Engineer: An isoleucine in a loop of the target, ribosomal protein bL25 from Spirochaetales, has side chains from the first and second helices of a 64-residue minibinder gathered around it.

The target sequence is: MDQLVVNAVTRTETGKRVAKKLRENGRLPAVMYNSKGEAVMLDIDEVEFTKVWKSATPTTLVNLKLDGKSDNLVFIKDTEYDIKTDRNLHADFHAIDEKKALKVTMKVLLSGNPAGVREGGFLTTHQSQITIQCLPKNLPIRVTADISGLGVGQVFRVKDLGLAKEITVLSDPEAALASVSAPRT

The starting binder is: GEEEEEEEEEMIEEFEELYEKAEKLGMENPPLFTYAFVQALQEGNEEAAENIAEMLERMIKESQ

The two are predicted to dock like this:
């Protein structure tokens, strides 16, 4: 179910007078910055935008459909909001800059049955998340720690993930993700 | 708990399949979908994550 579509009309006329006239007709002046940083001037339906804006977070992906034709996937970067009227005055949309690194915190999924557990050891999970930095094209959908080879007395650490070279790990590389402790005697 | 982890893993697998289809079709937007999907899951917003996957699926169908 696609609930996050905003229909937009491209515009060439700008300025305070044009913006005021748009708002008087239920339109909201807007700008979209594409992935190359180029600005596209728009107007959108104020009511339609407000519905999306109320349910969105800074990371909510919106389909900005230009002139009924092209889909443009963007985030709501900013809005100009008038407290007195409880209305938005302007909206800024940004595509992800494909050349700018993203900082993302992701869960680490443990995979495999540790060898140490088969030998009677006990698996302990520690840190469950890592923070990474990479270009959008290199962002993994999941981060998996293969602990199948983790023996008794061994610790699987952030540095052991073996992420691609293009991914910078910001979390402490010595932080433990999982370990297997010895069985009690 | 464990039931929630299994449901999240299923959503991830489903999204990964969509991503692979989109890449094979030469679509340029898959990384944007991945960022949004991952952030929605990190925020615990499963509804948003599902909506993002559905949006990608629809765009794949429209490109075929």
């Amino acid at each position: 179910m696609d609930q996050l579509v905003v229909n937009a009309v491209t515009r060439t006329e700008t300025g305070k007078r044009v913006a005021k006239k748009l708002r008087e007709n239920g339109r909201l002046p807007a700008v979209m910055y594409n992935s190359k940083g180029e600005a596209v001037m728009l107007d959108i339906d104020e009511v339609e935008f407000t519905k999306v804006w109320k349910s969105a977070t800074p990371t909510t992906l919106v389909n900005l459909k230009l002139d009924g034709k092209s889909d443009n996937l963007v985030f709501i970067k900013d809005t100009e909001y008038d407290i007195k009227t409880d209305r938005n005055l302007h909206a800024d949309f940004h595509a992800i800059d494909e050349k700018k690194a993203l900082k993302v915190t992701m869960k680490v999924l443990l995979s495999g049955n540790p060898a140490g557990v088969r030998e009677g050891g006990f698996l302990t999970t520690h840190q469950s998340q890592i923070t990474i930095q990479c270009l959008p094209k290199n962002l993994p959908i999941r981060v998996t720690a293969d602990i199948s080879g983790l023996g008794v007395g061994q610790v699987f650490r952030v540095k052991d993930l073996g992420l691609a070279k293009e991914i910078t790990v910001l979390s402490d590389p010595e932080a433990a993700l999982a370990s297997v402790s010895a069985p009690r005697t | 708990g464990e039931e929630e982890e299994e449901e999240e893993e299923e959503m991830i697998e489903e999204f990964e399949e969509l991503y692979e289809k989109a890449e094979k079709l030469g679509m340029e937007n898959p990384p944007l979908f991945t960022y949004a999907f991952v952030q929605a899951l990190q925020e615990g917003n499963e509804e948003a994550a599902e909506n993002i996957a559905e949006m990608l699926e629809r765009m794949i169908k429209e490109s075929q």

Analyst: That is target I141, touched by binder F15, E16, Y19, T34, F37 and V38. The binder's second helix also lies across target L61, L73 and F75. Every structure and binding outcome here comes from computation, not measurement.

Engineer: Does the binder substitution T34A bring stronger binding than the starting design?

Analyst: Yes, stronger binding is predicted. In the second helix, threonine packs against target L139 and I141, while alanine only grazes them. Alanine suits helices and may relieve crowding or spare a hydroxyl from burial. Binder E43 loses its hydrogen bond to target T59, but binder E62 no longer sits near the like-charged target D71. This mutant becomes the working design.

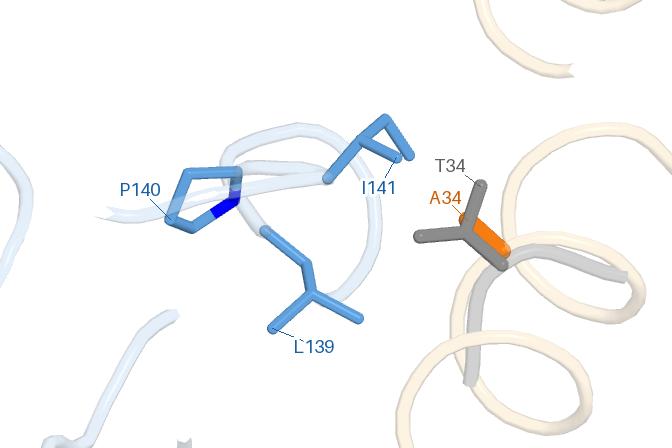
T34A beside target L139, P140 and I141, with the old side chain gray, the new one orange and target residues blue. The close-ups each come from a single predicted structure, whose polar contacts are dashed; the description keeps to bonds found in a majority of the models.

Engineer: Is A48R enhancing, neutral or detrimental for affinity?

Analyst: Detrimental, by prediction. This third-helix alanine skims target T59, and arginine only skims T60. Binder E47 gains a backbone hydrogen bond to target M1, but binder A36 leaves target F75 and binder M55 trades target L61 for L73. The long side chain may disturb the hydrophobic packing.

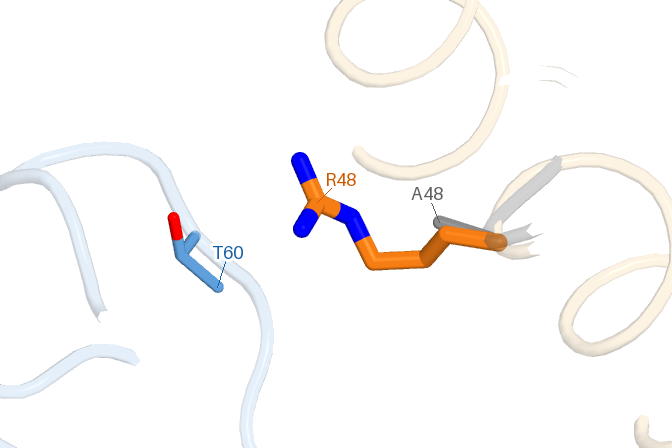
A48R near target T60, with the old binder laid onto the new pose.

Engineer: Where does M59F fall: stronger binder, weaker binder or no change?

Analyst: Weaker binder, as modelled. Methionine in the third helix rests on target L73, whereas phenylalanine finds no lasting contact. Binder I52 and M55 reach L73 instead, while the second helix loses some packing on target L61 and F75. A rigid ring probably cannot follow methionine's flexible path.

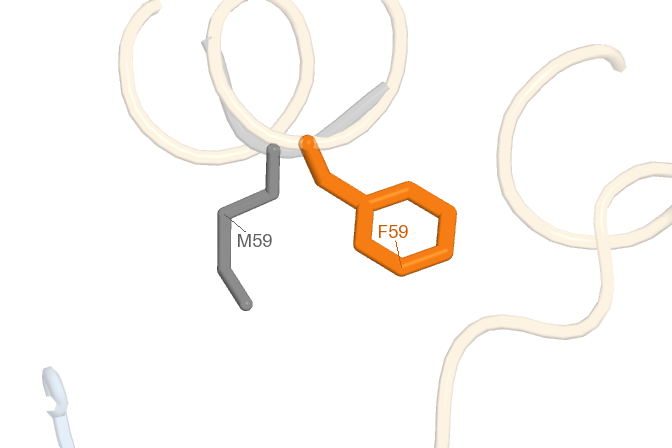
M59F, with the old binder laid onto the new pose and no target residue near enough to draw.

Engineer: Does Q42M favour or disfavour binding?

Analyst: It is predicted to do neither. This second-helix glutamine packs on target T105 and hydrogen-bonds to Q129 and the K107 backbone. Methionine gives up those bonds but lies along T105, M106 and K107, which perhaps compensates. The working design keeps glutamine.

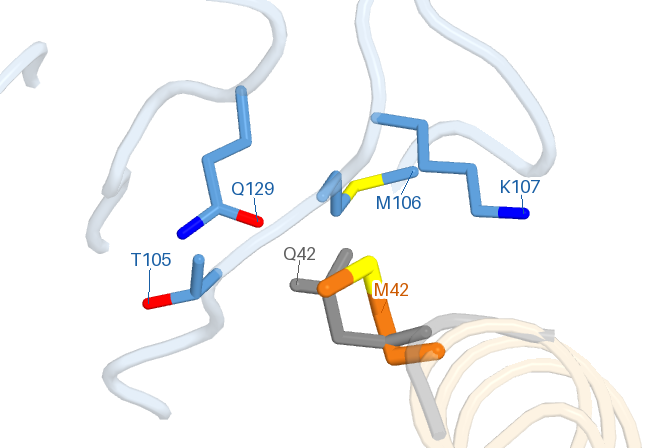
Q42M among target T105, M106, K107 and Q129.

Engineer: How does Q42N affect recognition of the target?

Analyst: Predicted recognition suffers. Asparagine, a carbon shorter, swaps glutamine's packing and hydrogen bonds for a bond to the target T105 backbone. Taken with methionine, this suggests that reach matters more here than an amide.

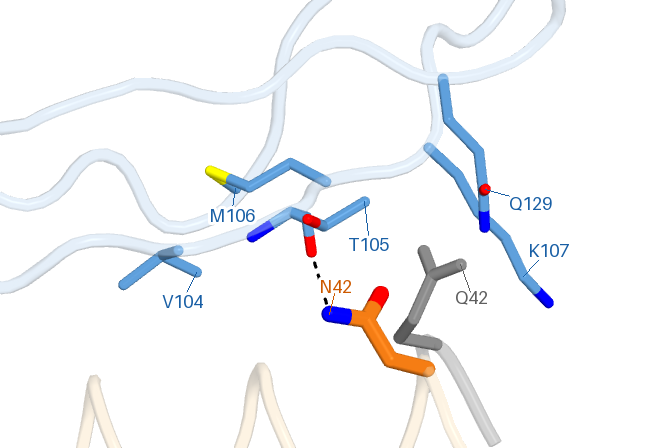
Q42N with target V104, T105, M106, K107 and Q129.

Engineer: Could Y19A weaken the interaction?

Analyst: Yes, a large weakening is predicted. The first-helix tyrosine covers target I141, and with alanine the binder cannot be placed reliably. The ring plausibly shields that isoleucine and braces the binder's helices, although an uncertain pose cannot confirm this.

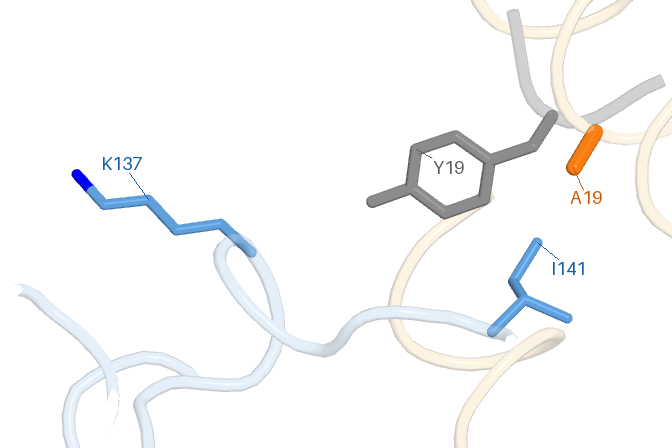
Y19A near target K137 and I141.

Engineer: Does V38T bind more strongly than the working design?

Analyst: No, computed binding weakens. Threonine is nearly valine's shape and meets the same target residues, M106 and I141, from the second helix. The likely cost is a hydroxyl replacing a methyl in hydrophobic surroundings. Binder E62 also returns close to target D71.

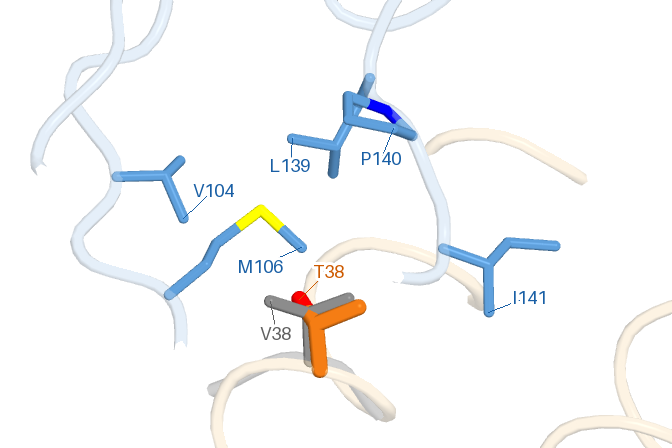
V38T amid target V104, M106, L139, P140 and I141.

Engineer: How would you classify E9P for affinity?

Analyst: It is predicted to be detrimental. The glutamate only brushes target R142, and proline makes no stable contact. So little is lost directly that the likelier cause is distortion of the first helix, since proline lacks the backbone NH that helices rely on.

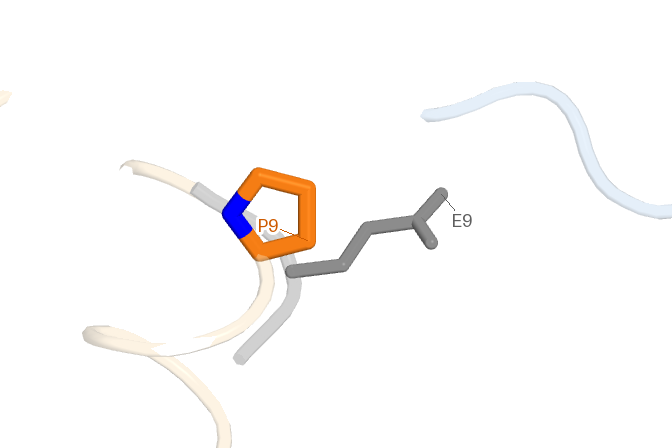
E9P, with no target residue close enough to show.

Engineer: And which bin for E9L: stronger, weaker or unchanged?

Analyst: Stronger binder, by prediction. Like glutamate, leucine hardly reaches target R142, so the local contacts do not explain it. Elsewhere, binder E43 regains its bond to target T59 and binder R58 packs on target Q3. Leucine may steady the helix by removing a charge from a run of glutamates. E9L joins T34A in the working design.

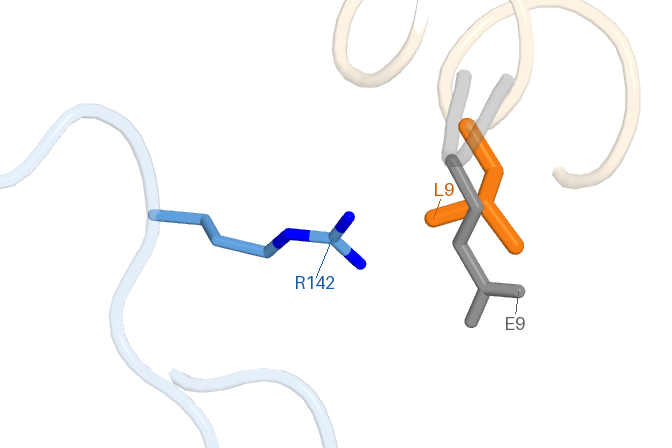
E9L beside target R142.

Engineer: Does I12F work for or against binding?

Analyst: Heavily against, in the prediction. Isoleucine in the first helix packs on target R142. Phenylalanine adds L109 and I141, while binder R58 loses target Q3. The ring may be too bulky for the spot, and touching more residues need not mean a better fit.

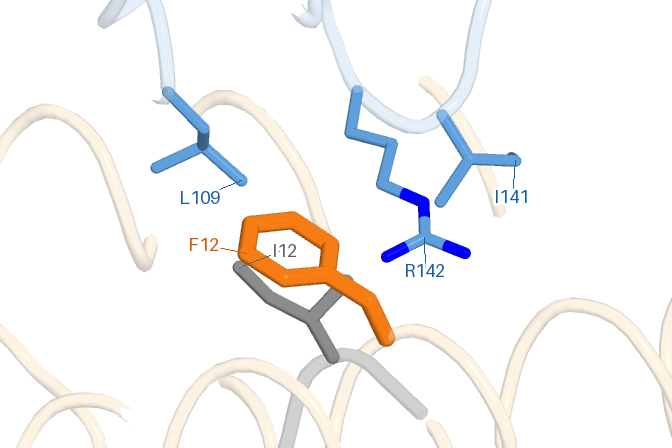
I12F against target L109, I141 and R142.

Engineer: Can you help me understand what Q39V does to recognition?

Analyst: Recognition is expected to suffer. Both side chains pack on target T59 from the second helix. Binder E16 gains packing on target R142, but binder Q42 loses its hydrogen bond to target Q129. Valine, branched and less comfortable in helices, may shift the neighbouring turn.

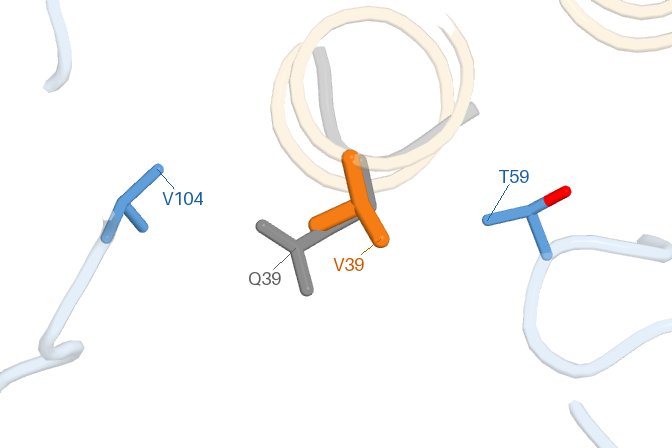
Q39V near target T59 and V104.

Engineer: Might E16Y weaken the interaction?

Analyst: Yes, the prediction is for much weaker binding. This first-helix glutamate packs on target I141 and forms a salt bridge with R142. The tyrosine mutant has no dependable pose. Lost charge pairing and added bulk are both plausible causes, and this substitution cannot separate them.

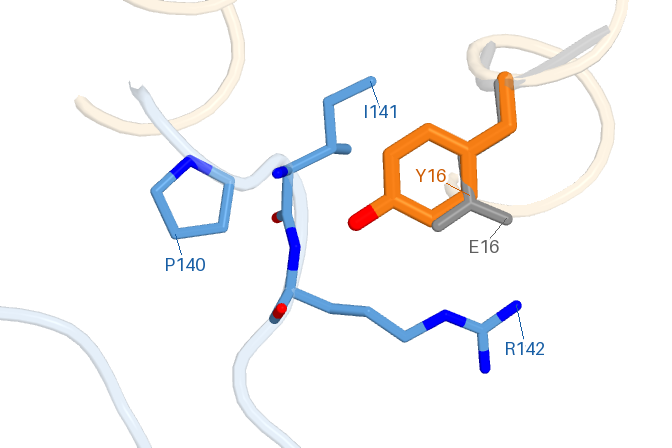
E16Y by target P140, I141 and R142, with the mutant laid onto the earlier design's pose.

Engineer: Does Q39Y improve on the working design's binding?

Analyst: No, predicted binding falls sharply. Tyrosine still packs on target T59, but binder E43 loses its bond there and binder N29 leaves target L73. Binder Q42 exchanges target Q129 for the T105 backbone, and new packing on target E98 and L139 does not make up the difference. Both valine and tyrosine seem to unsettle neighbours that slender, polar glutamine leaves in place.

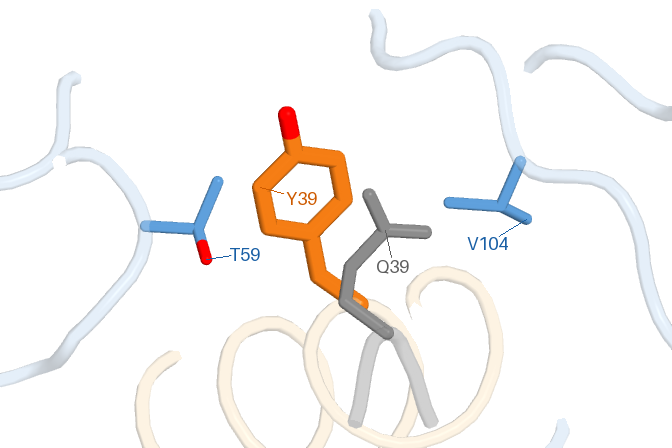
Q39Y alongside target T59 and V104.

Engineer: Is the effect of I52M on affinity enhancing, neutral or detrimental?

Analyst: Strongly detrimental, as computed. The third-helix isoleucine has only a glancing contact with target T59. Methionine reaches target F75, but with the binder in a different pose. Isoleucine may therefore help hold the binder in the shape that fits.

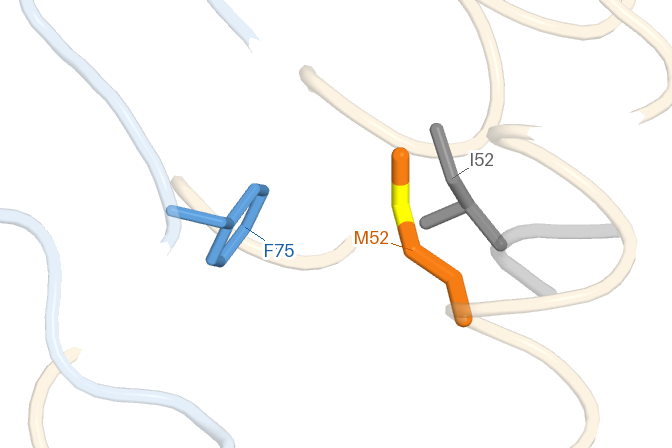
I52M with target F75, the old binder laid onto the new pose.

Engineer: Is L32V a stronger binder, a weaker one or no change?

Analyst: A stronger binder is predicted. In the working design, this second-helix leucine packs on target L73 and I96. Valine keeps both and adds L61, perhaps because its shorter side chain lets the helix settle onto the patch. L32V is carried forward.

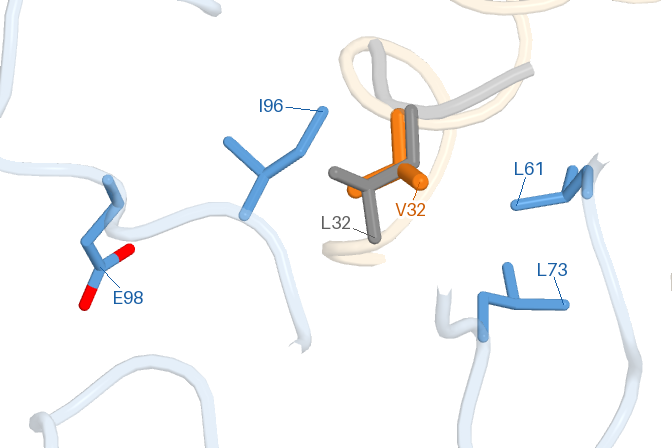
L32V among target L61, L73, I96 and E98.

Engineer: Which design is best overall?

Analyst: E9L/L32V/T34A, which has a confidently modelled interface and is predicted to bind far better than the start.

Its sequence is: GEEEEEEELEMIEEFEELYEKAEKLGMENPPVFAYAFVQALQEGNEEAAENIAEMLERMIKESQ

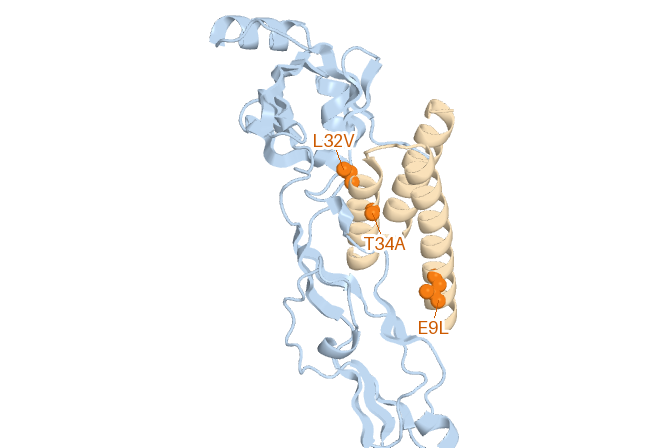
The final complex, target pale blue and binder pale orange, with side chains that differ from the start as orange spheres.

Engineer: So what does this target want from a binder?

Analyst: The predictions favour a close hydrophobic fit over two patches. Around target I141, they favour aromatic Y19, nonpolar V38, small alanine at binder position 34 and isoleucine at 12, with acidic E16 facing target R142. On target L61, L73 and I96, they favour compact valine at binder position 32, with flexible M59 on L73. Binder F15, F33, Y35 and F37 also line the interface, though no substitution tests them.

Along the rim, the predictions favour glutamine at binder position 39 and a long side chain, glutamine or methionine, at 42. Leucine at 9, alanine at 48 and isoleucine at 52 are preferred despite little direct contact. They disfavour proline in the first helix, a hydroxyl at 38, trimming Y19, and new aromatic rings at 12, 16, 39 or 59.